User: The target is the Arabidopsis thaliana mitotic checkpoint protein BUB3.3.

Target sequence: MSGDRLEFENPIEDAVSRLRFSPQSNNLLVASWDSYLRLYDVESSSLSLELNSQAALLDCCFENESTSFTSGSDGFIRRYDLNAGTVDTIGRHDDISTSIVYSYEKGEVISTGFDEKIKFWDTRQRESLVFSTDAGGAVGCVTVSGNNLVVCVDASMHIYDLRNLDEAFQSYASQVEVPIRCITSVPYSRGYAVGSVDGRVAVDFPNTSCSSEIKYSFRCHPKSRNGRLDGVCINAIEFSPCGSGTFVTGDNEGYVISWNAKSRRRLNELPRYSNSIASLAFDHTGELLAIASSHTYQDAKEKEEAPQVFIHRL

Starting nanobody, numbered sequentially along the chain: QVQLQESGGGLVQPGGSLRLSCAASGGTFSSYAMSWVRQAPGEGREWVSSITWSGNRTFYADSVKGRFTIARDNVKNTLYLLMDSLKSDDTAVYYCAKHQFSIPWAQFDHWGQGTQVTVSS

Folding the sequences together gives this model.
Amino acid sequence: MSGDRLEFENPIEDAVSRLRFSPQSNNLLVASWDSYLRLYDVESSSLSLELNSQAALLDCCFENESTSFTSGSDGFIRRYDLNAGTVDTIGRHDDISTSIVYSYEKGEVISTGFDEKIKFWDTRQRESLVFSTDAGGAVGCVTVSGNNLVVCVDASMHIYDLRNLDEAFQSYASQVEVPIRCITSVPYSRGYAVGSVDGRVAVDFPNTSCSSEIKYSFRCHPKSRNGRLDGVCINAIEFSPCGSGTFVTGDNEGYVISWNAKSRRRLNELPRYSNSIASLAFDHTGELLAIASSHTYQDAKEKEEAPQVFIHRL
Amino acid sequence: QVQLQESGGGLVQPGGSLRLSCAASGGTFSSYAMSWVRQAPGEGREWVSSITWSGNRTFYADSVKGRFTIARDNVKNTLYLLMDSLKSDDTAVYYCAKHQFSIPWAQFDHWGQGTQVTVSS
């Protein structure tokens, strides 16, 4: 296993759902099913805080260095004051809330849930919920980039223009043709990279007018390492912010693999981790990769050893 | 302490219908993700169906899709399984079970005592 293992005051007692670096620092959020949101200062190698919530946390995001949000199994959207060490609720979905992201362009929190809604929260308003719309189905994953929100439903991307939310979303069929498990934006284009439940990656360019932006797809493991033909679920996909075209995938067999999207080449594979790769995150410089080795409950074959978080230096 | 009690089992002919109920007490039912699980004689437990805590999403095993319907009434604290077009292969003890964390794919932490369903001519 590669990288430095993080130490926590209260050991992580159940699945890690999401890792996120601050866009401005090496502060790392760790969201877990054990109901804790943890903030780790990677630069000082120290835990800054652990905040208990009353539900499994399924996603998290930074607003800024002092404020973050989570989505939870009880549907509540929680706001965390990272300086004061407090948590409160700002609203709720009518079922499990599975994803949460922050739009710096709008200054709003965006959440999705099993109520098939996309909800927009602005904590600067007296009533935090400022807009709600239909997701068009069961949301598997979400990303936001500039003025575009992409919500993945089965094998389709539902693309919303954040400047004109009254208009119907655009539906784009991904090349993977099976449910999309993870999505990230391509940092040097208007493209998206997706990972599927069956081990495929696609790089798609909805609405491209650039002739050099040609979509493509491939399998991360051309042959199953345990003899299956259907591949291995890709749980995480993330681009390095440095613009080189480097991205990483993490899968249910514990592999972290790096690729270059411009040359379309496999670059490197880290030593296998003991659990599935539940989440990956680059720091804002691209010099650090955070890796969650954790079961996801998405596959009955998963090992359920103690969840661990590693920092791999690039 | 969470308690789950199934009822509504019985003997039914092939092609018949049956409705199972699971009464929940000792907690906040409207926060539970719930499932039905069955066990035929000499077999292991087989997952049948799951439902989210609000009931907005339901999930079914391939063997029962189109024939069974899971439902819940969060006012009456009751989970249901509506079984249509019953086959002899559906003969089993049916359990309702509560998932950890209100997540319908998490591990089970509480089980009912089961109700017998027998499909025979």

Reply: All structures and binding effects described here are computed predictions, not laboratory measurements.

User: What does S102->A do in the binder's CDR3?

Reply: S102 only grazes target S73 and I96. Alanine is predicted to weaken binding greatly, and the mutant has no reliable placement on the target. Such faint contacts do not explain so large a loss. The starting design remains the incumbent.

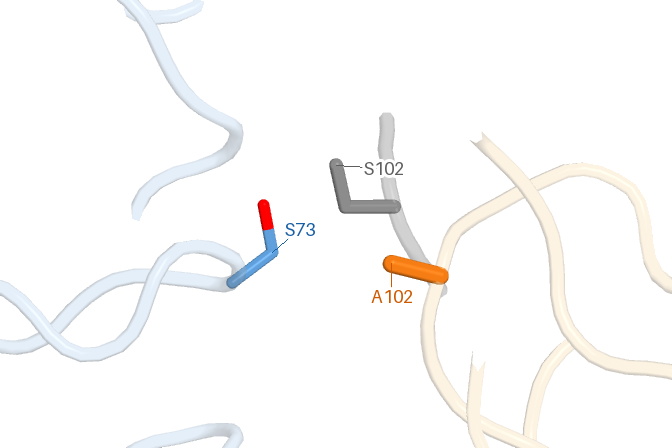
S102->A beside target S73, with the old side chain in gray, the new one in orange and target residues in blue. Throughout, dashed lines are the polar contacts of just the one model drawn; only those that persist from model to model count as bonds in the text.

User: And S102->N?

Reply: This replaces the same serine at the edge of target S73 and I96, and predicted binding is essentially unchanged. Asparagine brushes the same pair, while binder W53 and P104 gain contact with target I96, and binder F59 with target F114. The position apparently has room for a larger side chain, but the change is not kept.

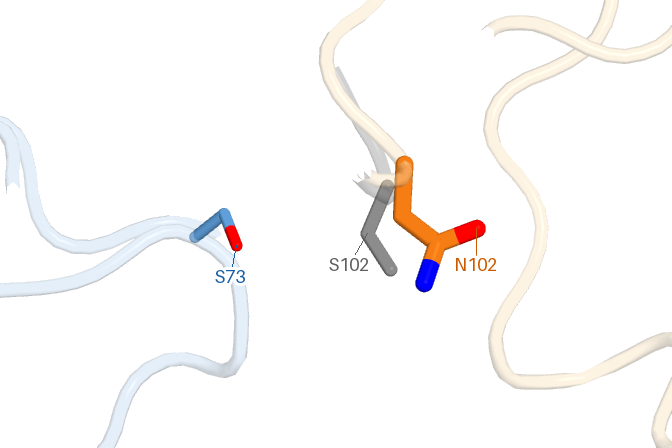
S102->N beside target S73.

User: How does W105->L fare?

Reply: In CDR3, W105 rests against three aromatic target residues, W33, F114 and Y297. The leucine mutant underperforms badly in silico. No dependable pose emerges, which suggests that a smaller aliphatic group cannot replace the broad indole ring among these aromatics. W105 stays.

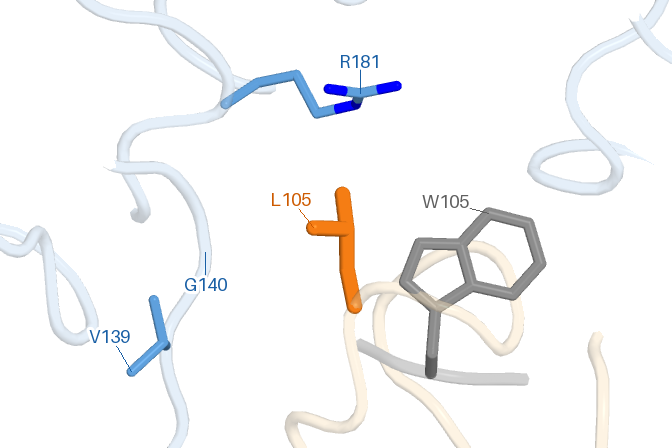
W105->L with the earlier binder superimposed, showing target V139, G140 and R181.

User: What about S102->G?

Reply: The serine again starts with only light contact to target S73 and I96. Glycine is strongly favored by the calculation, and this mutant becomes the incumbent. Its contacts are just as faint, so the reason may lie in the backbone. Glycine readily adopts turn conformations that asparagine and, to a degree, serine tolerate better than alanine. That would fit all four residues here, which size alone does not.

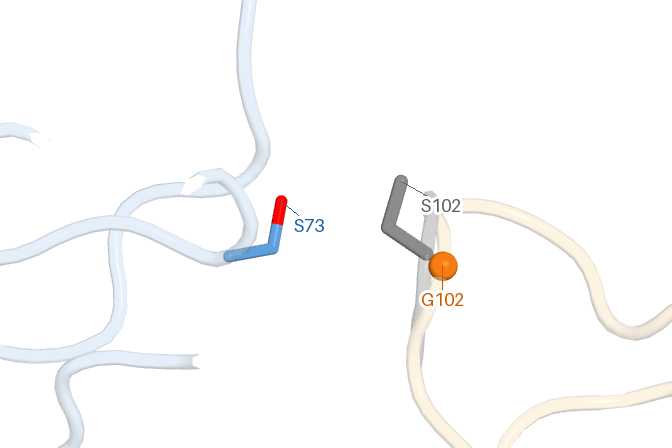
S102->G beside target S73.

User: Moving to CDR2, what happens with W53->N?

Reply: W53 hydrogen-bonds to the backbone of target S73 and lies against D74, R92, D94, D95 and I96. Predicted binding is sharply reduced with asparagine, and the binder cannot be placed with confidence. Although this patch is mostly polar, it seems to need more than a small polar group, perhaps a wide ring that spans its loops. The incumbent stands.

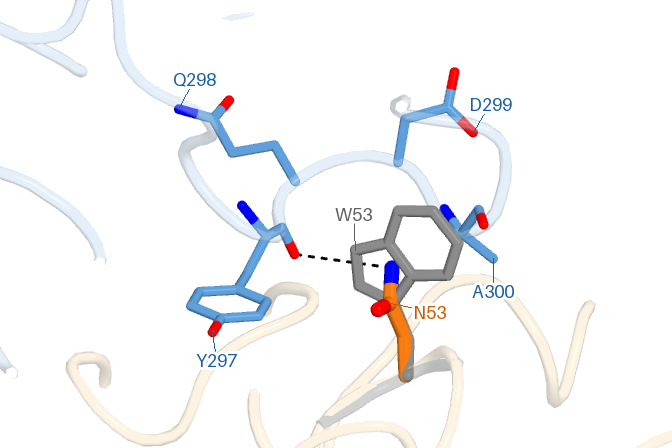
W53->N with the earlier binder superimposed, showing target Y297, Q298, D299 and A300.

User: Suppose the mutant is W53->L + I103->L.

Reply: W53 bridges the target loops around S73 and D95, while I103 in CDR3 sits against target W33 and S73. The pair is predicted to be very harmful and is dropped. L53 only skims target S73, D95 and I96, whereas L103 keeps its partners and adds A56 and L58. The pose shifts, bringing binder framework residues V37, R45 and E46 to target A300 and K301. Binder T52 and S54 lose their packing against target D95, and S54 loses its hydrogen bond to the D94 backbone. Given the asparagine result, losing tryptophan is the likelier cause, though the two changes are not separated.

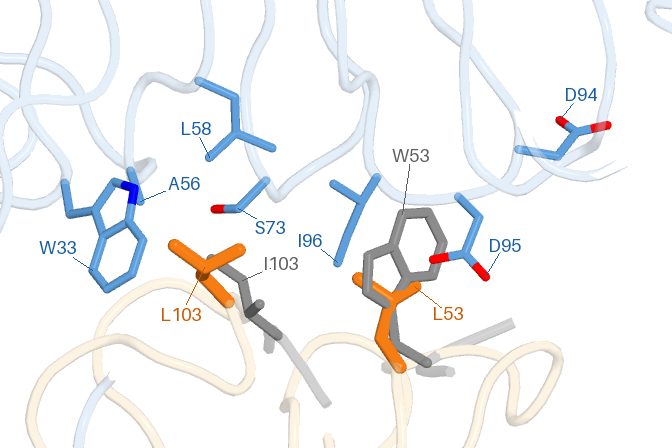
W53->L + I103->L among target W33, A56, L58, S73, D94, D95 and I96.

User: What is the prediction for T52->L + Q100->M?

Reply: T52 in CDR2 hydrogen-bonds to target D95 and nestles against it and F114, while Q100 in CDR3 just reaches target Y297. The calculation strongly disfavors this mutant, so the incumbent is retained. There is no trustworthy pose to inspect. Leucine removes the hydroxyl that serves D95 and adds bulk, a plausible cause, but methionine may also contribute.

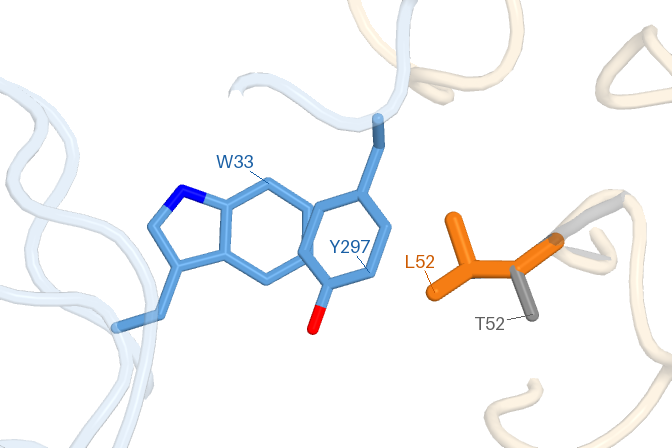
T52->L with the earlier binder superimposed, showing target W33 and Y297.

User: And R57->A + Q100->K?

Reply: R57 in CDR2 lies against target F114 and A138, and Q100 grazes target Y297. Predicted binding is improved, and both changes pass into the incumbent. A57 still meets target F114, now joined by binder F59, while K100 lightly touches target D14 and Y297. Trimming the arginine may let F59 settle against F114, and lysine may suit the nearby acidic residues. Neither change can be credited alone.

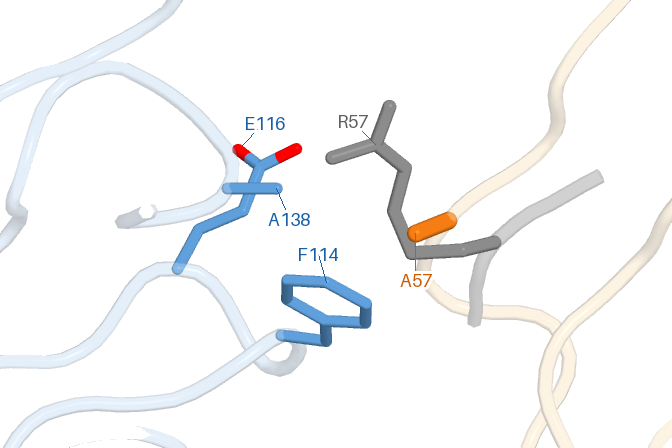
R57->A near target F114, E116 and A138.

User: How about P104->V + Q107->H, both in CDR3?

Reply: P104 rests on target I96, and Q107 contacts target Y297 and E304, hydrogen-bonding to the latter. The combination is predicted to be harmless, with no clear gain, and is not carried forward. H107 reproduces the glutamine's contacts, which may explain the tolerance. V104 only brushes target I96 and F114. Binder W53 loses contact with I96, while the backbone of binder S54 gains a hydrogen bond to target D95.

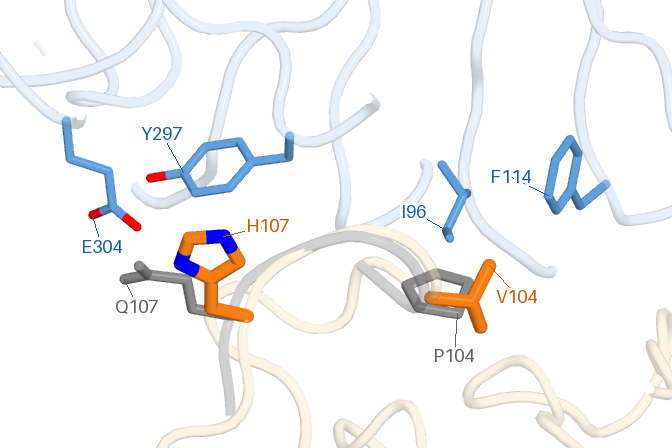
P104->V + Q107->H with target I96, F114, Y297 and E304.

User: What comes of F101->Y + Q107->Y?

Reply: F101 in CDR3 fits against target D14, W33 and A56, with its backbone hydrogen-bonded to S73. Q107 engages target Y297 and E304. Predicted binding stays about level, so the incumbent holds. Y101 keeps the phenylalanine's contacts and adds a hydrogen bond to D14, while Y107 keeps the packing but not the bond to E304. Salt bridges form from binder D62 to target R228 and from binder K100 to target D14, and binder W105 loses target Y297. The gains and losses may offset each other, or may simply matter little.

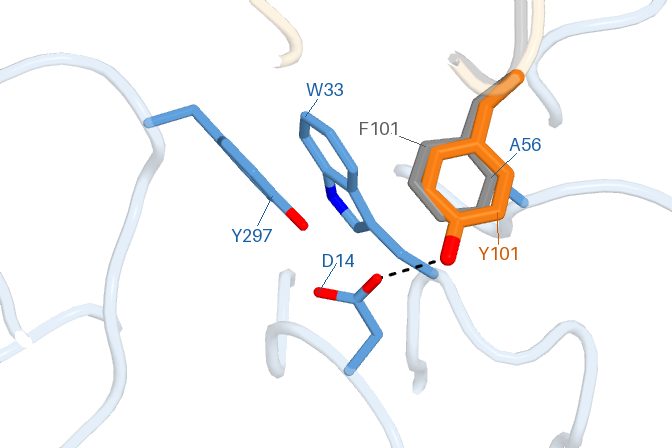
F101->Y with target D14, W33, A56 and Y297.

User: What does Q107->Y do by itself?

Reply: It replaces the glutamine that touches target Y297 and bonds to E304. The change is neutral in silico and is not adopted. Y107 lies against both residues and hydrogen-bonds to target E302 instead. Binder K100 pairs with E304, and binder A106 takes over from W105 in touching Y297. Since the result is similar with or without F101->Y, that change also appears roughly neutral.

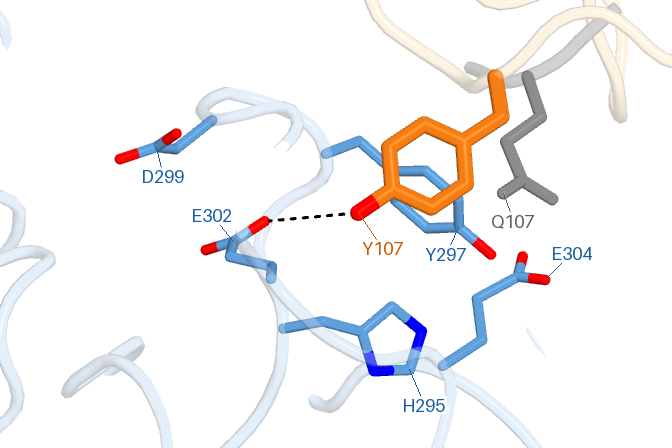
Q107->Y with target H295, Y297, D299, E302 and E304.

User: How does T52->S + Q107->R compare?

Reply: T52 bonds to target D95 and presses against it and F114, and Q107 has its contacts with target Y297 and E304. This mutant slightly outperforms the incumbent in silico and replaces it. S52 keeps the hydrogen bond without the packing, and R107 keeps both partners while forming a salt bridge to E304. Binder K100 pairs with target D14, and the binder's S54 backbone bonds to D95. Binder N56 trades contact with target D115 for a hydrogen bond to the F114 backbone. The small gain could come from better CDR2 hydrogen bonding, better charge matching or both.

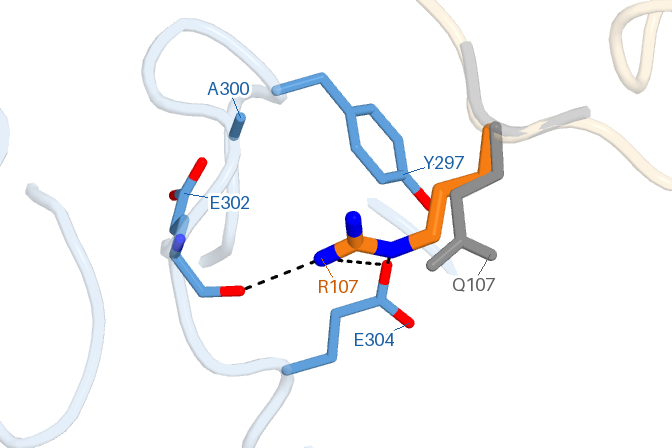
Q107->R with target Y297, A300, E302 and E304.

User: What about W53->Y + W105->Q?

Reply: W53 now bonds to the target S73 backbone and covers D74, D94 and D95, while W105 lies against target W33 and F114. The changes are predicted to weaken binding severely, and both tryptophans stay. Y53 bonds to the backbones of target D74 and G75 and contacts D74, D95 and I96, but Q105 scarcely reaches F114 and Y297. Binder N56 loses its bond to F114, K100 its salt bridge to D14, and P104 its packing against I96. Losing the aromatic ring at 105 would fit the leucine result, although a cost from Y53 cannot be excluded.

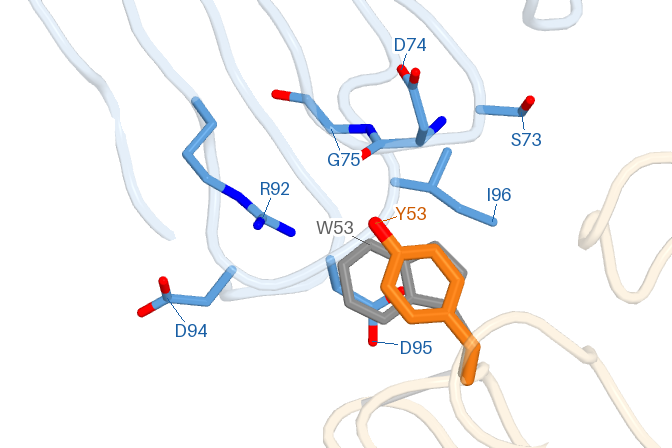
W53->Y among target S73, D74, G75, R92, D94, D95 and I96.

User: And R107->V?

Reply: R107 lies along target Y297 and forms a salt bridge with E304. Valine is predicted to be harmless but offers no advantage, so arginine is kept. V107 retains only Y297, and binder K100 loses its salt bridge to target D14. Meanwhile, binder N56 gains contact with target D115, and binder I103 with target L58. The salt bridges thus seem dispensable, which cautions against crediting arginine for the earlier slight gain.

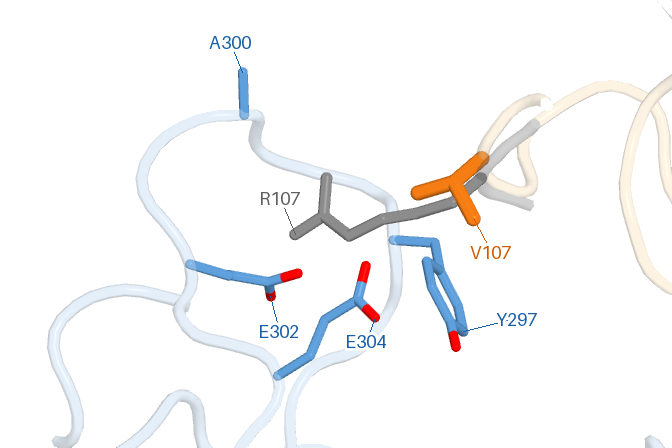
R107->V with target Y297, A300, E302 and E304.

User: Which design comes out best, and what does this target want from a binder?

Reply: The best carries T52->S + R57->A + Q100->K + S102->G + Q107->R. It far outperforms the starting design in silico, and its interface is predicted with confidence.

Its sequence: QVQLQESGGGLVQPGGSLRLSCAASGGTFSSYAMSWVRQAPGEGREWVSSISWSGNATFYADSVKGRFTIARDNVKNTLYLLMDSLKSDDTAVYYCAKHKFGIPWARFDHWGQGTQVTVSS

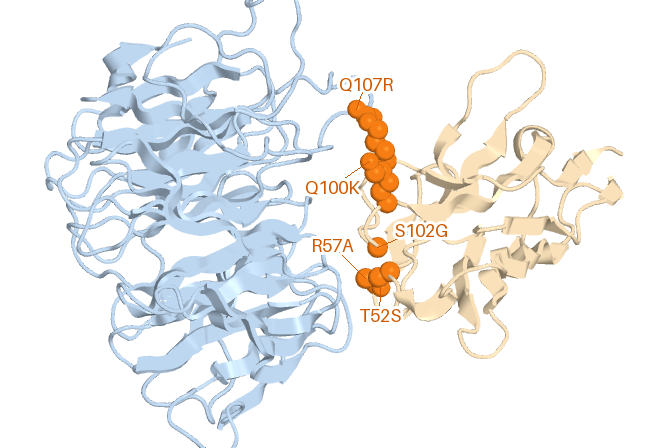
The whole final complex, with the target in pale blue, the binder in pale orange and side chains that differ from the start as orange spheres.

The predictions favor tryptophan at binder positions 53 and 105, the first spanning the target loops around S73 and D95, the second meeting target W33 and F114. They also favor glycine at 102, the one change with a large benefit on its own, probably through loop shape.

Around these, the favored design offers small hydroxyl side chains at 52 and 54 to target D95. Its nonpolar F101, I103 and A106 cover target W33, while A57, F59 and P104 gather at target F114. Tyrosine is tolerated at 101. Positive charges at 100 and 107 complement target D14 and E304, but 107 accepts quite varied side chains.

The calculations argue against alanine at 102 and against replacing either tryptophan, since every mutant lacking one fares far worse. Leucine at 52 combined with methionine at 100 is also best avoided, and an extra hydrogen bond or salt bridge is not by itself a sign of stronger predicted binding.